# Antibody recognition of a YdhG-like protein

Target, a YdhG-like domain-containing protein from the Terrabacteria group: MPAQKKLSTVDEYIQSFPKEVQNALGKIRRTLHKAVPGAVETISYGIPCLKVDSRYLVYFAGWKNHISLYPIPSGTPAYRKKIADYVAGKGTLKFPLTESIPLDIVEDTVKLLLKDKKGALY

Starting antibody Fv: VH: QVQLVQSGAEVKKPGASVKVSCRASGYTFTIYAIHWVRQAPGQGLEWMGWSDPNNGETNYTQKFQGRVTLTTDTSINTAYMELSRLRPDDTAVYYCARLGYGETLTFTMDPWGQGTLVTVSS VL: QSVLTQPPSASGSPGQSVTISCTGTSNVIGSSNGISWYQHHPGKAPKLMIYEDSKRASGVPDRFSGSKSGNTASLTVSGLQAEDEADYYCNSEFSDHVWVFGGGTKLTVL

The site spanned strands and loops rich in aromatic residues, including Tyr45, Tyr56, Tyr59, Trp63 and Tyr70. All structures and binding outcomes described here were computed, not measured. Numbering is sequential along each chain, and residues without a heavy-chain or light-chain label belong to the target. The starting design served as the first lead.

## 1. Changes in CDR-H2, H3 and L3

The first mutant combined heavy-chain p.Asn54Tyr + p.Phe107Tyr with light-chain p.Phe94Ile. Heavy-chain Asn54 had hydrogen-bonded to the Leu7 backbone and touched Leu7 and Ile43, while heavy-chain Phe107 lay against Tyr45, Ile47 and Tyr70. Light-chain Phe94 had no stable contact.

Predicted affinity was much lower. No reliable binding arrangement emerged, so crowding by either tyrosine remained only a possibility.

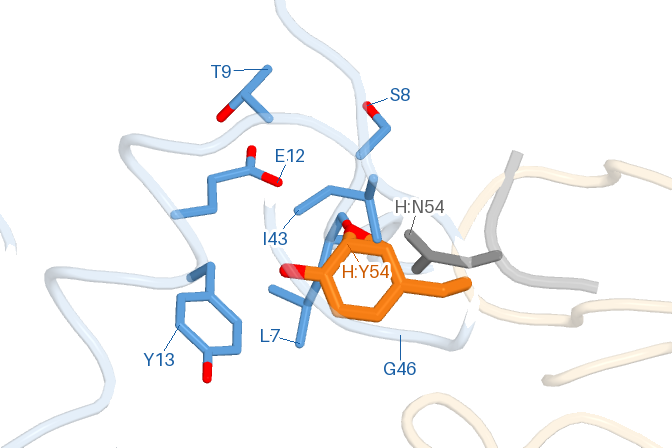
Heavy-chain p.Asn54Tyr near Leu7 and Ile43, with the old side chain gray, the new one orange and target residues blue. Throughout, dashed lines are the polar contacts of just the one model drawn; the discussion ignores those that don't recur across predictions.

## 2. Changes in CDR-L3

Light-chain p.His97Lys + p.Trp99Phe replaced two hydrogen-bond partners of Tyr45. The histidine had also bonded to Ser44 and Tyr59 and nestled among Tyr45, Tyr56 and Tyr59.

The pair was computed to be unfavorable. The complex could not be modelled with confidence, but flexible lysine plausibly substituted poorly for a polar ring, and phenylalanine lacked tryptophan's hydrogen-bond donor.

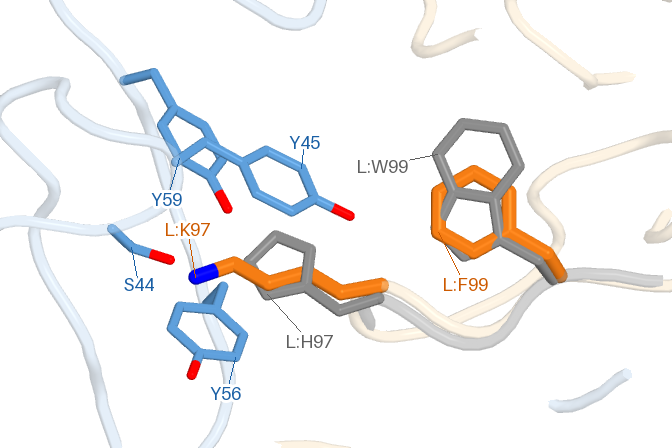
Light-chain p.His97Lys + p.Trp99Phe, overlaid on the lead's pose beside Ser44, Tyr45, Tyr56 and Tyr59.

## 3. Changes in CDR-H2 and H3

Heavy-chain p.Asn55Asp + p.Leu99Arg + p.Leu105Val altered, respectively, a hydrogen-bond partner of the Ile43 backbone, a leucine against Tyr45, and another against Ala61, Ser68 and Tyr70.

These changes were expected to reduce affinity sharply, and the antibody's placement became uncertain. New charges or the shorter valine may have disrupted a close fit.

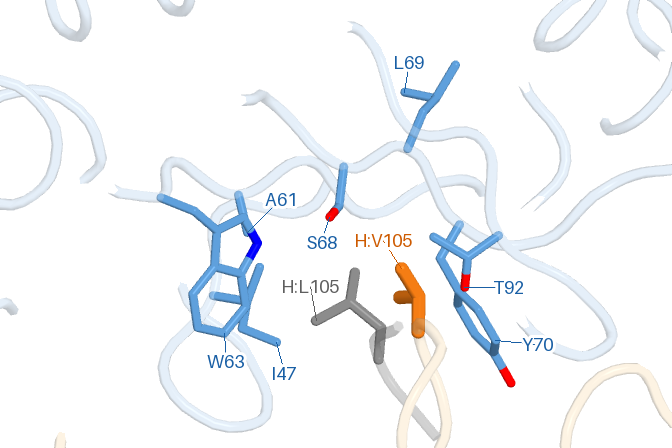
Heavy-chain p.Leu105Val, overlaid on the lead's pose near Ala61, Ser68 and Tyr70.

## 4. Changes in CDR-H3 and L2

Heavy-chain p.Leu99Tyr accompanied light-chain p.Asp53Thr. The leucine had rested on Tyr45, and the aspartate had formed a salt bridge with Lys90.

The mutant was computed to be strongly unfavorable and gave no dependable pose. Threonine could not preserve the charge pair, and tyrosine may have been too bulky.

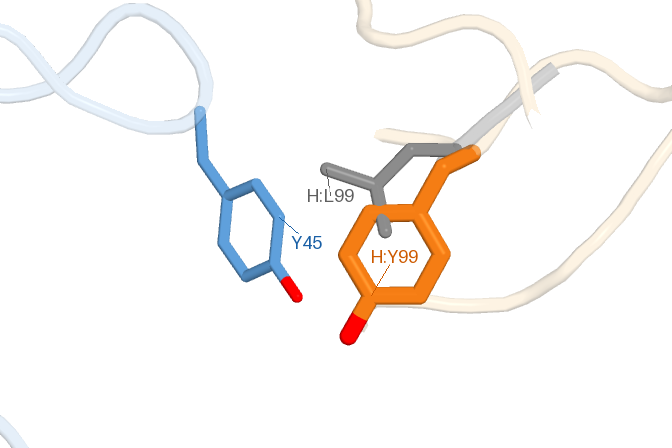
Heavy-chain p.Leu99Tyr, overlaid on the lead's pose beside Tyr45.

## 5. Changes in CDR-H1 and H2

Heavy-chain p.Thr30Ile + p.Asp52Pro replaced side chains that had hydrogen-bonded to the target backbone at Lys5 and Tyr45, respectively.

Predicted affinity was lower, leaving the starting design as the current lead. The new geometry was unresolved, but neither replacement side chain could hydrogen-bond, and proline may also have distorted its loop.

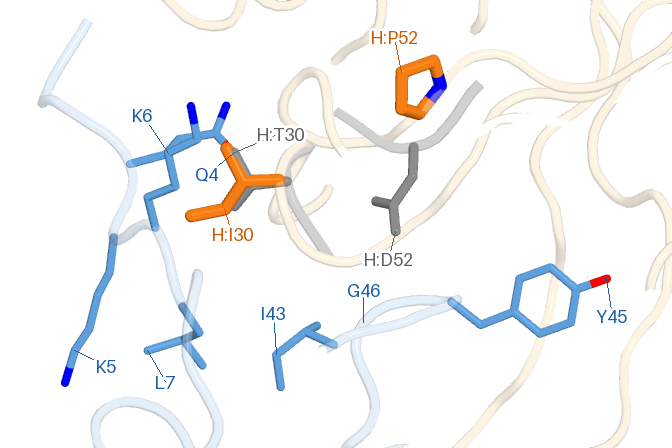
Heavy-chain p.Thr30Ile + p.Asp52Pro, overlaid on the lead's pose near Lys5 and Tyr45.

## 6. Changes in CDR-H3, L1 and L3

Heavy-chain p.Met109Phe joined light-chain p.Ser32Pro + p.Asp96Ile. The methionine had no persistent contact. The serine had touched Tyr70 and shared a backbone hydrogen bond with Gly91, while the aspartate had touched Tyr56 and formed salt bridges with Arg55 and Lys117.

Predicted affinity was much higher, and this mutant became the current lead. The proline kept the serine's contacts and added Pro71. The isoleucine lay against Tyr56, Leu57, Tyr59 and Pro71, whereas the phenylalanine found no steady partner. Broader nonpolar packing probably outweighed the lost salt bridges and the hydrogen bonds lost by heavy-chain Thr30 and light-chain Trp99, although no single change could be credited.

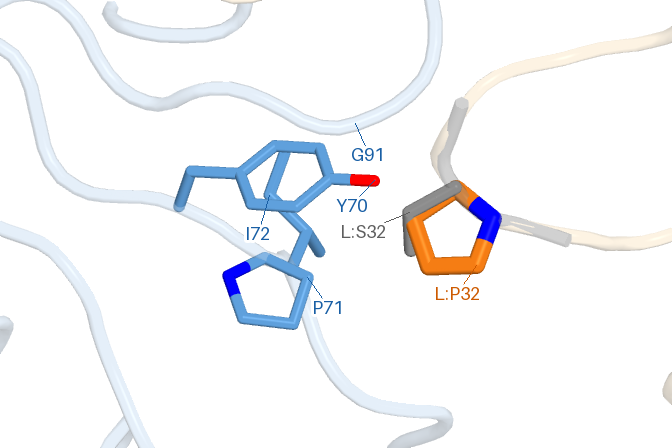
Light-chain p.Ser32Pro with Tyr70, Pro71, Ile72 and Gly91.

## 7. Changes in CDR-H1 and H2

Heavy-chain p.Phe29Leu + p.Asn59Phe changed two residues without sustained target contacts.

The pair was expected to enhance affinity and was carried forward. The new phenylalanine reached Tyr122, the leucine made no stable contact, and heavy-chain Ile31 gained contact with Gln4. Aromatic packing offered a likely explanation, though the leucine could have helped indirectly.

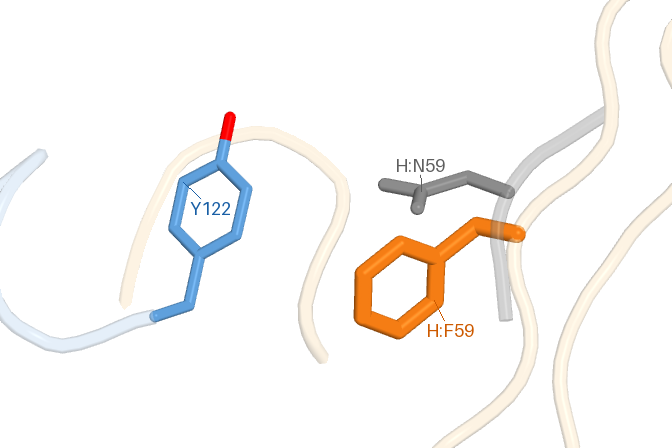
Heavy-chain p.Asn59Phe beside Tyr122.

## 8. Changes in CDR-H1, H2 and H3

The next mutant carried heavy-chain p.Ile31Val + p.Asn54Ile + p.Glu103Phe. In the current lead, the isoleucine touched Gln4 and bonded backbone to backbone with Gly46, and the asparagine touched Ile43. The glutamate lay against Trp63 and His66, its backbone bonded to Ser68.

The combination was computed to be unfavorable. Valine lost Gln4, the new isoleucine added Ser8, and phenylalanine reproduced the glutamate's contacts. These small differences did not clearly explain the result.

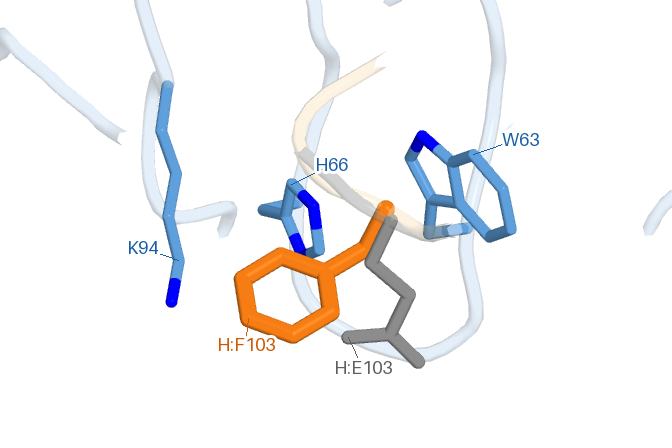
Heavy-chain p.Glu103Phe with Trp63, His66 and Lys94.

## 9. Changes in CDR-H3 and L3

Heavy-chain p.Gly100Phe was paired with light-chain p.Phe94Pro. The glycine had no lasting contact, and the outgoing phenylalanine only grazed Leu121.

Predicted affinity was higher, and both changes entered the current lead. Neither new residue steadily touched the target. Heavy-chain Asn54 traded its Ile43 contact for a hydrogen bond to the Leu7 backbone, while CDR-H1 lost packing on Lys6 and its bond to Gly46. The contacts left the gain unexplained, although loop stiffening was conceivable.

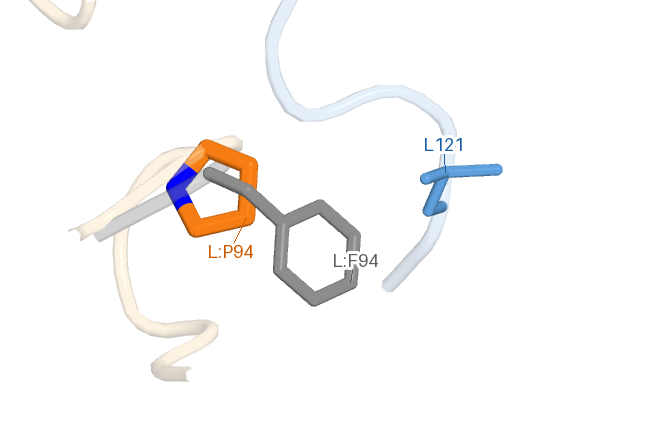
Light-chain p.Phe94Pro near Leu121.

## 10. Changes in CDR-H2 and L3

Heavy-chain p.Asp52Leu came with light-chain p.Ser95Val. The aspartate had hydrogen-bonded to the Tyr45 backbone, and the serine had brushed Leu121 and Tyr122.

Together they were expected to reduce affinity. Leucine packed against Ser44 and Tyr45, valine met Leu121, and light-chain His97 gained a bond to Tyr45. These additions apparently did not repay the loss of the aspartate's hydrogen bond.

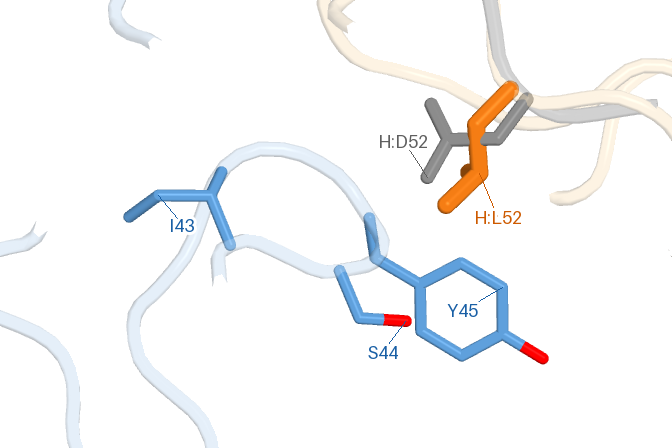
Heavy-chain p.Asp52Leu with Ile43, Ser44 and Tyr45.

## 11. Changes in CDR-H2 and H3

Before heavy-chain p.Asn54Gly + p.Tyr101Arg + p.Gly102Tyr, the asparagine had bonded to the Leu7 backbone and the glycine had skimmed Trp63. The tyrosine had bonded to the Tyr45 backbone and packed against Tyr45, Ile47 and Trp63.

This mutant's predicted affinity was lower than the current lead's. Arginine kept the hydrogen bond and the Ile47 contact but lost both aromatic neighbors. The Leu7 bond disappeared, and the new tyrosine scarcely reached Trp63. Either lost packing or lost bonding could have been responsible.

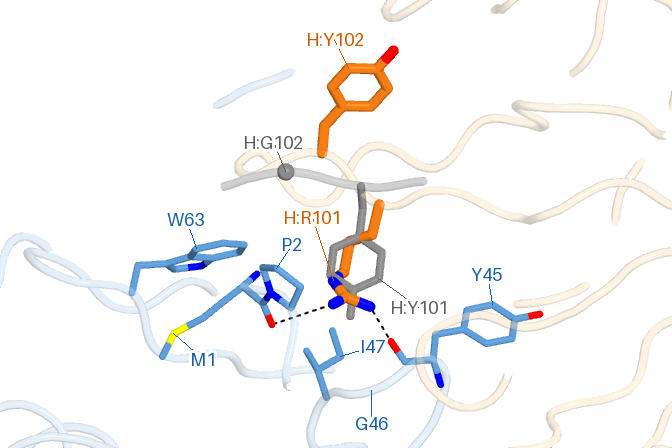
Heavy-chain p.Tyr101Arg + p.Gly102Tyr near Tyr45, Ile47 and Trp63.

## 12. Changes in CDR-H3 and L1

Heavy-chain p.Thr106Pro and light-chain p.Asn33Asp altered residues with only glancing contacts, the threonine with Gly89 and the asparagine with Tyr70 and Lys90.

The result was computed to be highly unfavorable. Aspartate packed against and hydrogen-bonded to Tyr70, while proline had no stable contact. Despite some gains elsewhere, packing was lost between heavy-chain Tyr101 and Trp63, heavy-chain Leu105 and Ser68, and light-chain Ile96 and Tyr59. Proline may have reshaped CDR-H3, or the new charge may have been costly to bury.

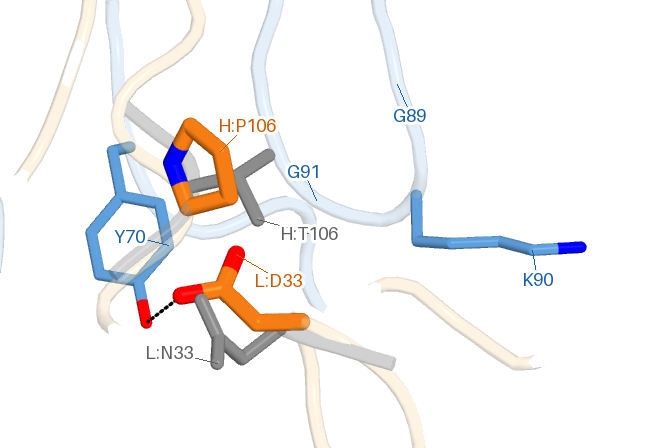
Light-chain p.Asn33Asp and heavy-chain p.Thr106Pro near Tyr70, Gly89 and Lys90.

## 13. Changes in CDR-H2 and H3

Heavy-chain p.Glu57Met + p.Tyr101Phe + p.Thr106Tyr replaced a hydrogen-bond partner of Tyr56, the tyrosine engaging Tyr45, Ile47 and Trp63, and the threonine beside Gly89.

The changes were expected to reduce affinity greatly. Methionine made only faint contacts, and the new tyrosine made no steady one. Phenylalanine retained Ile47 and Trp63 but lost both packing and hydrogen bonding with Tyr45. Removing two polar anchors probably contributed, despite new hydrogen bonds elsewhere.

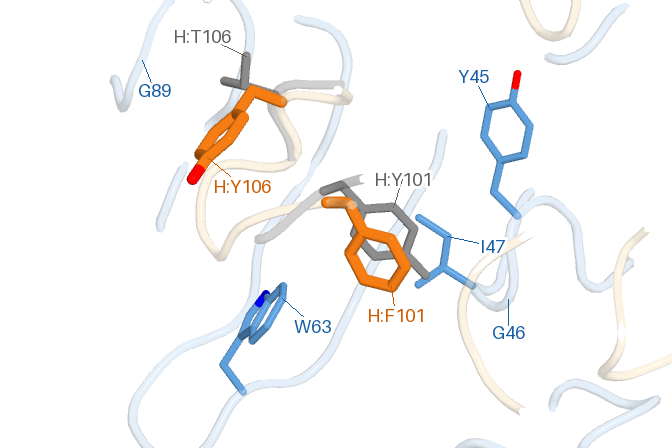
Heavy-chain p.Tyr101Phe + p.Thr106Tyr near Tyr45, Ile47, Trp63 and Gly89.

## 14. Changes in CDR-H2, L1 and L3

Heavy-chain p.Phe59Asn with light-chain p.Pro32Ser + p.Ile96Asp restored three starting residues. The phenylalanine had touched Tyr122; the proline had engaged Tyr70, Pro71 and Gly91; and the isoleucine had contacted Tyr56, Tyr59, Pro71 and Tyr122.

Predicted affinity was far lower. Asparagine lost Tyr122, and serine made only marginal contacts. Aspartate touched Tyr56, bonded to its backbone and paired with Lys117, but lost the isoleucine's other partners. This supported the inference that the three nonpolar residues mattered as a group.

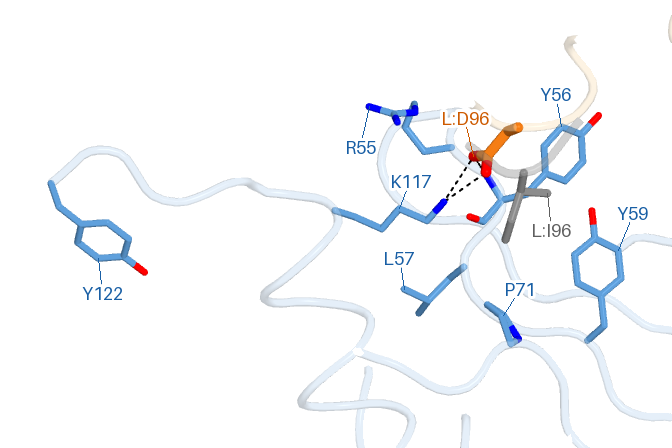
Light-chain p.Ile96Asp with Tyr56, Tyr59, Pro71, Lys117 and Tyr122.

## The resulting design

Mutant 9 was the best design, with a predicted affinity far higher than that of the start. It carried heavy-chain p.Phe29Leu + p.Asn59Phe + p.Gly100Phe + p.Met109Phe and light-chain p.Ser32Pro + p.Phe94Pro + p.Asp96Ile.

Final sequence: VH: QVQLVQSGAEVKKPGASVKVSCRASGYTLTIYAIHWVRQAPGQGLEWMGWSDPNNGETFYTQKFQGRVTLTTDTSINTAYMELSRLRPDDTAVYYCARLFYGETLTFTFDPWGQGTLVTVSS VL: QSVLTQPPSASGSPGQSVTISCTGTSNVIGSPNGISWYQHHPGKAPKLMIYEDSKRASGVPDRFSGSKSGNTASLTVSGLQAEDEADYYCNSEPSIHVWVFGGGTKLTVL

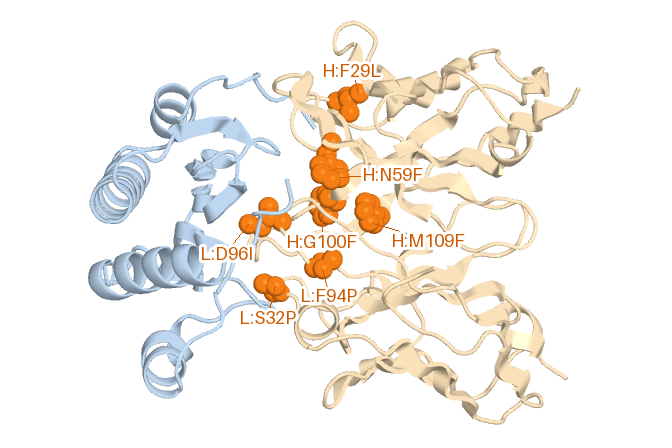
The whole final complex, with the target pale blue, the antibody pale orange and side chains differing from the start as orange spheres.

## What the predictions favored

The predictions favored nonpolar side chains around the target's tyrosines and Pro71: light-chain Pro32 and Ile96, and heavy-chain Phe59. They also favored heavy-chain Phe100 together with light-chain Pro94, for reasons the contacts did not reveal.

Among the original contacts, they favored keeping hydrogen-bonding rings at heavy-chain Tyr101 and light-chain His97, and hydrophobic packing by heavy-chain Leu99, Leu105 and Phe107. Short polar side chains suited heavy-chain Asp52, Asn54 and Asn55, which faced target backbone. Acidic ones suited heavy-chain Glu57, opposite Tyr56, and light-chain Asp53, opposite Lys90.

The predictions argued against making those polar anchors hydrophobic, placing charge or extra bulk at heavy-chain position 99, or putting proline or tyrosine at heavy-chain position 106. Because every mutant combined changes, each preference at a single position remained an inference.